The chemical problem at this site was to cover a long, largely nonpolar helical surface while accommodating the glutamates and lysines scattered along it. The target was a Bacteriophage T5 Orf172 DNA-binding domain-containing protein from Nostocales, possibly just one domain of it.

Target sequence: MSQFVYIVRSGETNRYKIGMTKNIYQRFKKLQGTDAPYYINSIHHIKVINSRVIEKYLHNKYKSYQVKGEWFELNENLVKSVVKDMDFQGILQLAAELSIEELLELQMELIKLCHSKIAQTSEIHC

Starting minibinder, 76 residues: SIREVLKRIADFLRKANAGDAVILLEVMLDAYEKKGVSPAEVRIFVASFIFLLNANNGVFDDDDDDDDDDDDDDDD

Here is the predicted structure of the unmutated complex.
Amino acid sequence: MSQFVYIVRSGETNRYKIGMTKNIYQRFKKLQGTDAPYYINSIHHIKVINSRVIEKYLHNKYKSYQVKGEWFELNENLVKSVVKDMDFQGILQLAAELSIEELLELQMELIKLCHSKIAQTSEIHC
Amino acid sequence: SIREVLKRIADFLRKANAGDAVILLEVMLDAYEKKGVSPAEVRIFVASFIFLLNANNGVFDDDDDDDDDDDDDDDD
Repeated sequence: MSQFVYIVRSGETNRYKIGMTKNIYQRFKKLQGTDAPYYINSIHHIKVINSRVIEKYLHNKYKSYQVKGEWFELNENLVKSVVKDMDFQGILQLAAELSIEELLELQMELIKLCHSKIAQTSEIHC
Repeated sequence: SIREVLKRIADFLRKANAGDAVILLEVMLDAYEKKGVSPAEVRIFVASFIFLLNANNGVFDDDDDDDDDDDDDDDD
């Protein structure tokens, strides 16, 4: 039922795996025990609605950095870019599943948050 | 699930620069447009989103005396 997209690092290298799983903690445990000669460091993971769509998007977008299979050679800025893309795509999927009533409710909650910020500003005394 | 969307938006905005926030806004507008939300409701969402973004980043208060608050530890 749950779906996840993740990025992990191989040891101290610039090699990163971008993958998907239905059980994130079991996946990390398996990666630690079976993969490359280096330990695996978890960089980021998100719960999403359709992990295959997001994994495919990420693999296509970053394919020029792909070295073998699902492994990519990424510098720090590119890793930050991947993490940001994961977050955007996850939000897009969640928002696309909202009904029109839920989107209007989201708007109401956002307005309430704005009113709370206005009230805090008035109490802080300018 | 709506609270989850709001939470993810708020978390993202706390860490976002202006370019990232614009991209997130475009994602949300696409969702609203695909569901057929009226242009009037979309404009309210945009205004609320931008207000919240500026409030979180403190853009209104860039002339704030935040860097002038050193007087409380050095007035002696």

All structures and binding effects came from computed models of the interface, and none was measured. A script chose the binder edits, and each design was built on and compared with the running best.

## Design 1

Arg8 went to Glu and Leu52 to Met. Arg8 had hydrogen-bonded to the target's Lys47 backbone and touched Ile91 and Leu94; Leu52 had rested against target Leu113, Cys114 and Lys117. The pair was computed to be unfavorable and was dropped. No reliable pose emerged. Glutamate cannot donate arginine's hydrogen bond, a possible cause, though neither edit was isolated.

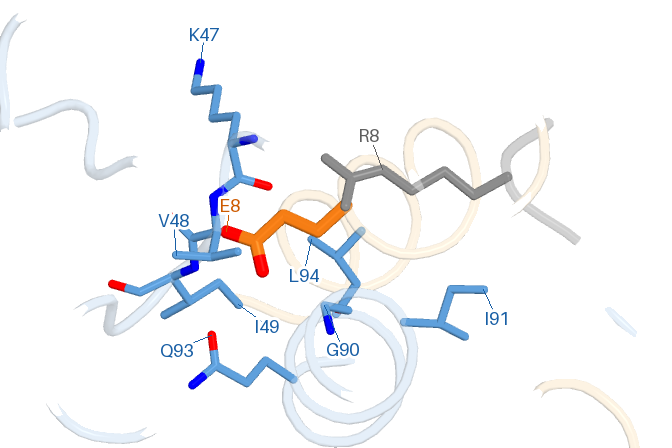
Arg8 to Glu, overlaid on the earlier pose near target Lys47, Ile91 and Leu94, with the old side chain gray, the new orange and target residues blue. Throughout, dashed lines are the polar contacts of just the one model drawn; only those that persist from model to model count as bonds in the text.

## Design 2

The edits were Val5 to Pro and Tyr32 to Leu. Val5 had touched target Leu94, Leu98 and Leu106, while Tyr32 had lain against target Leu103 and hydrogen-bonded to its backbone. Computed to be favorable, this became the running best. Pro5 only grazed Leu94, Leu32 kept the Leu103 packing, and the binder shifted, bringing its Leu6 against target Leu98, Glu102 and Glu105. The new seating may have outweighed the lost hydrogen bond.

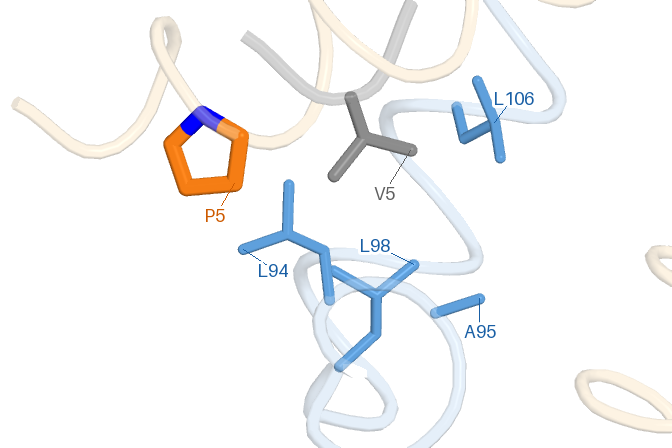
Val5 to Pro beside target Leu94, Leu98 and Leu106.

## Design 3

Arg14, with no lasting target contact, went to Asp, and Val27, which met target Leu92, Ala95 and Ala96, went to Pro. The result was computed to be strongly unfavorable and was discarded. Its pose was uncertain. Proline lacks a backbone NH and may have disrupted the binder's second helix, though the charge reversal could also have contributed.

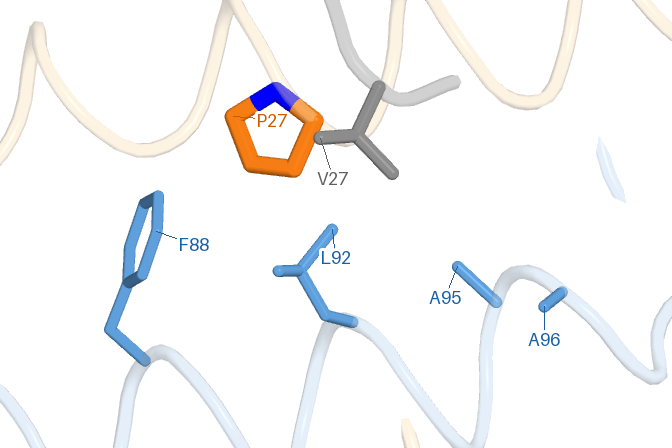
Val27 to Pro near target Leu92, Ala95 and Ala96.

## Design 4

This design changed Arg8 to Gly, Ser48 to Tyr and Asp63 to His. Arg8 had engaged the target's Lys47 backbone and Leu94, Ser48 had brushed target Gln107 and Ile111, and Asp63 had no stable partner. The set was computed to be strongly unfavorable and was not kept. With no dependable pose, losing arginine's hydrogen bond and crowding by tyrosine both remained plausible causes.

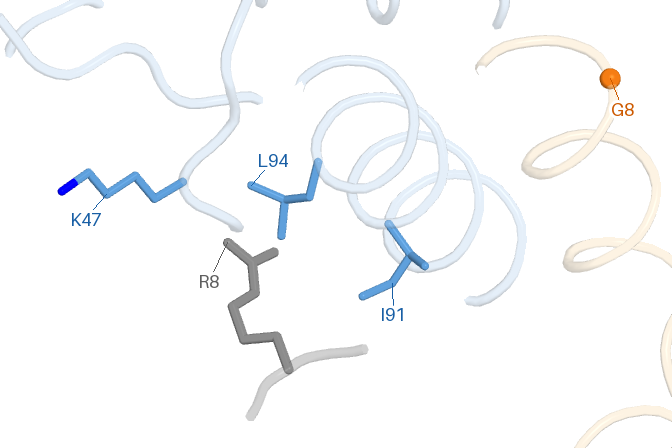
Arg8 to Gly, overlaid on the earlier pose near target Lys47, Ile91 and Leu94.

## Design 5

Phe12 went to Val, Leu24 to Asp and Ile44 to Gln. On the target, Phe12 had covered Phe88 and Ile91, Leu24 had covered Ile91 and Leu92, and Ile44 had skimmed Gln107. The combination was set aside, computed to be strongly unfavorable. It could not be placed with confidence. Shrinking one hydrophobic group and charging another probably suited this oily patch poorly.

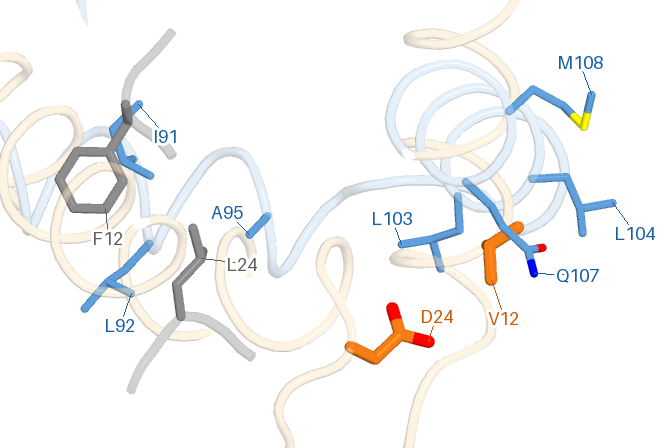
Phe12 to Val and Leu24 to Asp, overlaid on the earlier pose near target Ile91, Leu92 and Ala95.

## Design 6

Arg8 to Glu was combined with Phe49 to Tyr and Ala55 to Glu. Arg8 still held the target's Lys47 backbone and Leu94, Phe49 touched target Leu110, and Ala55 just reached target Lys117. These edits were computed to be unfavorable, so the running best stood. The pose was unresolved. Every design lacking Arg8 had fared worse, suggesting that it mattered, but each had carried other edits.

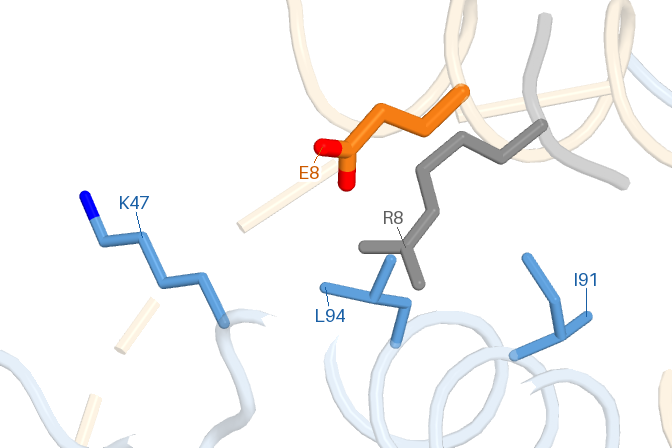
Arg8 to Glu near target Lys47, Ile91 and Leu94.

## Design 7

Leu6, in contact with target Leu98, Glu102 and Glu105, went to Pro, and Leu52, now on target Leu110, went to Val. Together they were computed to be favorable and were carried forward. In a shifted pose, Pro6 met target Glu102, Glu105 and Leu106, while Val52 touched Leu110 and Cys114. Proline is often tolerated in a helix's first turn, and the smaller side chains may have allowed a closer fit.

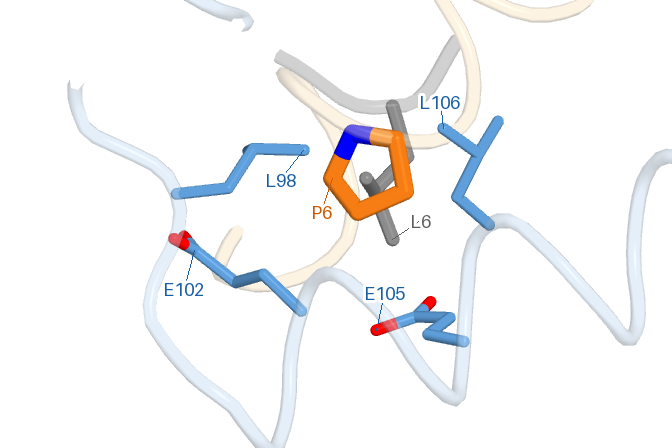
Leu6 to Pro beside target Glu102, Glu105 and Leu106.

## Design 8

Pro5 went to Ile and Ile9 to Val. Pro5 had touched target Leu94, and Ile9 had nestled among target Ile91, Leu94, Ala95, Leu98 and Leu106. The effect was computed to be about neutral, and neither edit was retained. As the pose shifted, Ile5 added Leu98, Val9 kept only Leu106, and binder Ile2 reached target Glu101 and Glu102. Gains and losses may have cancelled.

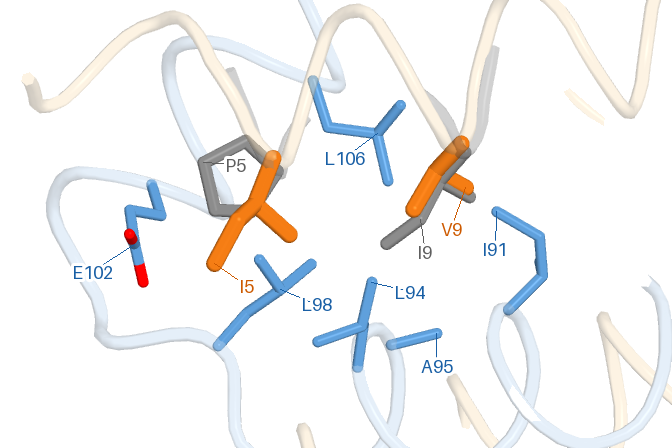
Ile9 to Val and Pro5 to Ile near target Leu94, Leu98 and Leu106.

## Design 9

The sole edit was Lys35 to Asn. The lysine had hydrogen-bonded to the target's Leu98 backbone and leaned on Ile100. This was computed to be strongly favorable, giving a new running best. Asn35 bonded to the backbones of both Leu98 and Ile100 and lay against Ile100 and target Leu103. A short amide, able to donate and accept hydrogen bonds, probably matched this loop's backbone better than a flexible, charged chain.

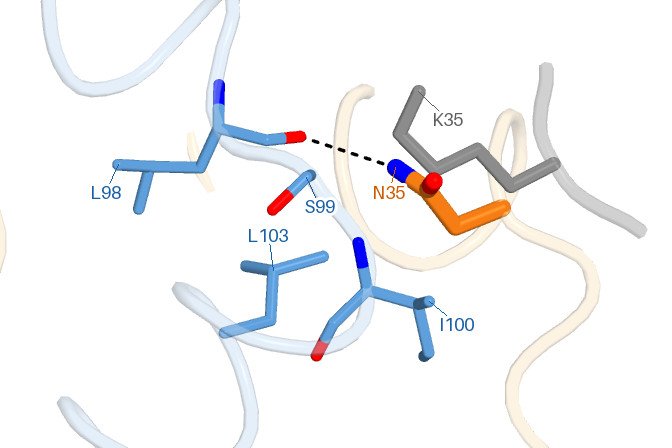
Lys35 to Asn beside target Leu98, Ile100 and Leu103.

## Design 10

Pro39, in the binder's third helix and without a persistent target contact, went to Lys. The edit was computed to be unfavorable and was rejected. Lys39 found no partner either, and although binder Val52 regained target Leu110, the contacts did not explain the result.

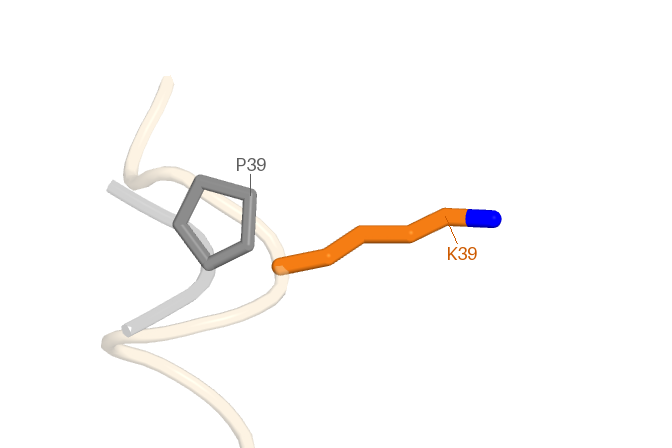
Pro39 to Lys, with no target residue close enough to draw.

## Design 11

Ala10 went to Val, Met28 to Leu and Ile44 to Ser. On the target, Ala10 had touched Glu109, Met28 had spanned Ala95, Leu98 and Leu106, and Ile44 had grazed Gln107. The trio, computed to be favorable, became the running best. Val10 and Ser44 kept the same partners, and Leu28 retained Ala95 and Leu106. Binder Arg3 gained a salt bridge to target Glu105, while Asn35 lost its bond to Leu98. The salt bridge may have helped, but no single edit could be credited.

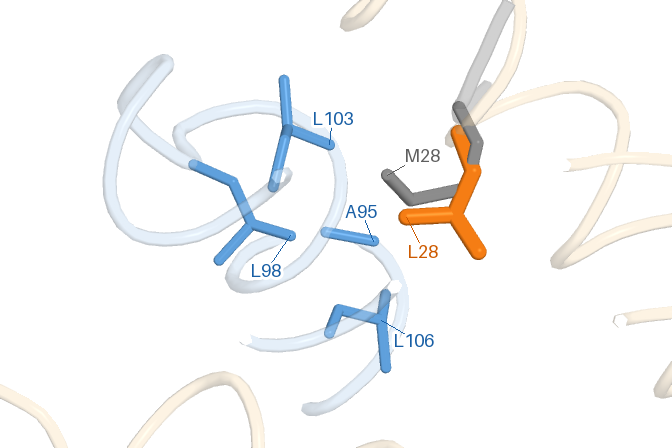
Met28 to Leu among target Ala95, Leu98, Leu103 and Leu106.

## Design 12

Leu28, seated on target Ala95 and Leu106, went to Asn. This change was computed to be strongly unfavorable and was abandoned. The binder adopted a different pose, with Asn28 hydrogen-bonded to target Gln107. The original nonpolar site, which had accepted methionine and leucine, presumably could not satisfy an amide.

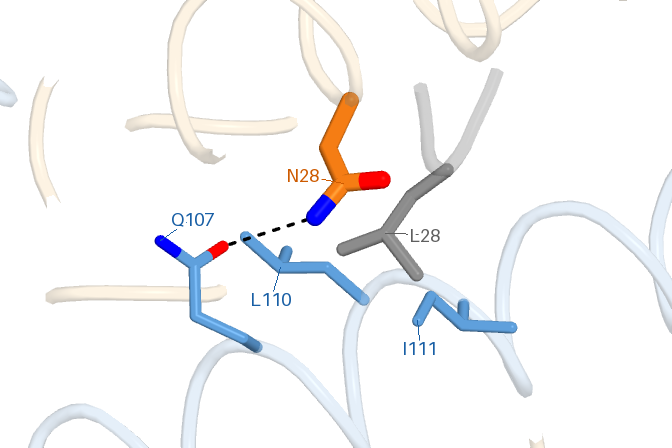
Leu28 to Asn near target Gln107, Leu110 and Ile111, with the old binder overlaid on the new pose.

## Design 13

Phe49, which rested on target Leu110, went to Gln. The running best stayed, as the edit was computed to be strongly unfavorable. Gln49 still reached Leu110, but the binder moved: Arg8 lost the target's Lys47 backbone and Ile9 lost target Ile91. The nonpolar ring may have steadied the whole binder's position.

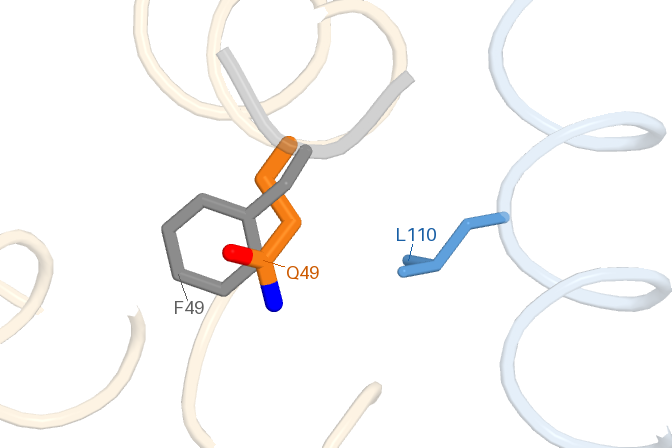
Phe49 to Gln beside target Leu110.

## Design 14

Leu24 to Pro was paired with Ala55 to Pro. Leu24 had contacted target Ile91 and Leu92, and Ala55 target Lys117. The pair was computed to be strongly unfavorable and was dropped. No trustworthy pose resulted. Both prolines fell in helices and could have distorted them, and the leucine's hydrophobic bulk was lost too.

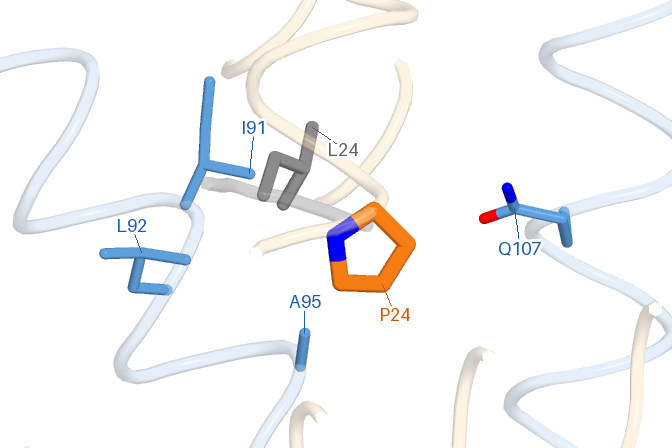
Leu24 to Pro near target Ile91, Leu92 and Ala95.

## Design 15

Ser48, on target Leu110, went to Thr, and Phe51, on target Cys114, Lys117, His125 and Cys126, went to Ala. The computed outcome was essentially unchanged, and the edits were not adopted. Ala51 only brushed Cys114, but Thr48 added target Ile111 and binder Asn56 hydrogen-bonded to Lys117. These gains may have offset losing the ring, along with the Arg3 salt bridge to Glu105 and Phe49's contact with Leu110.

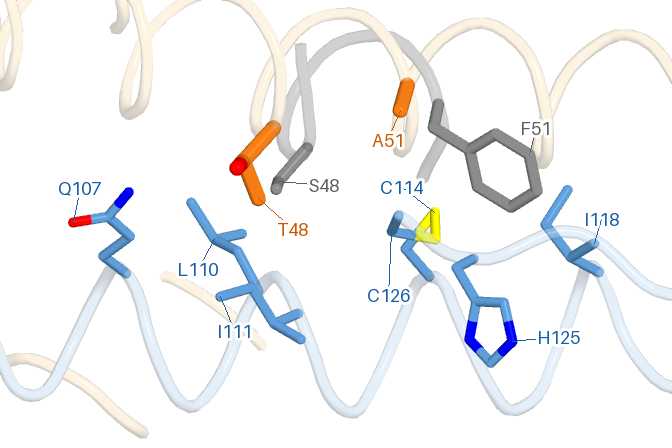
Phe51 to Ala and Ser48 to Thr near target Leu110, Ile111 and Cys114.

## Design 16

Asp61, a loop residue with no regular target contact, went to Gly. The edit was computed to be roughly neutral and was left out. Gly61 also lacked a partner, consistent with a position outside the interface.

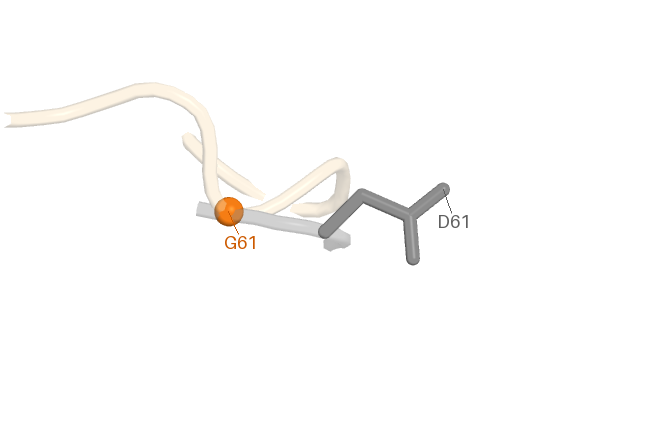
Asp61 to Gly, with the old binder overlaid on the new pose and no target residue close enough to draw.

## What the predictions favored

Design 11 was the overall best, computed to be far more favorable than the start, with a confidently modelled interface. It carried Pro5, Pro6, Val10, Leu28, Leu32, Asn35, Ser44 and Val52.

Final sequence: SIREPPKRIVDFLRKANAGDAVILLEVLLDALEKNGVSPAEVRSFVASFIFVLNANNGVFDDDDDDDDDDDDDDDD

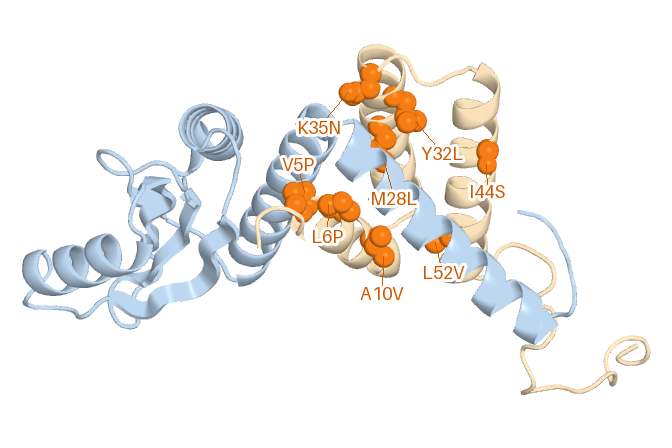
The final complex, with the target pale blue, the binder pale orange and side chains that differ from the start as orange spheres.

The predictions favored a continuous hydrophobic face. Binder Ile9, Phe12, Ile23, Leu24, Val27 and Leu28 covered the target from Phe88 to Leu106, Leu32 met target Leu103, and Phe45, Phe49 and Val52 gathered around target Leu110. Single edits supported nonpolar side chains at binder positions 28 and 49, whereas Phe51 could be spared when Thr48 came with its removal.

Polar groups were favored where they had specific partners. The clearest case was a short amide at binder position 35, against the target's Ile100 backbone. Binder Arg8 bonded to the target's Lys47 backbone, and Arg3 paired with target Glu101 and Glu105, though neither was tested alone.

The predictions argued against polar or charged replacements at binder positions 28 and 49 and against replacing Pro39 with lysine. From combined edits only, they also argued against losing Arg8, putting a charge at position 24, or placing prolines well inside the helices, although prolines at the start of the first helix were accepted.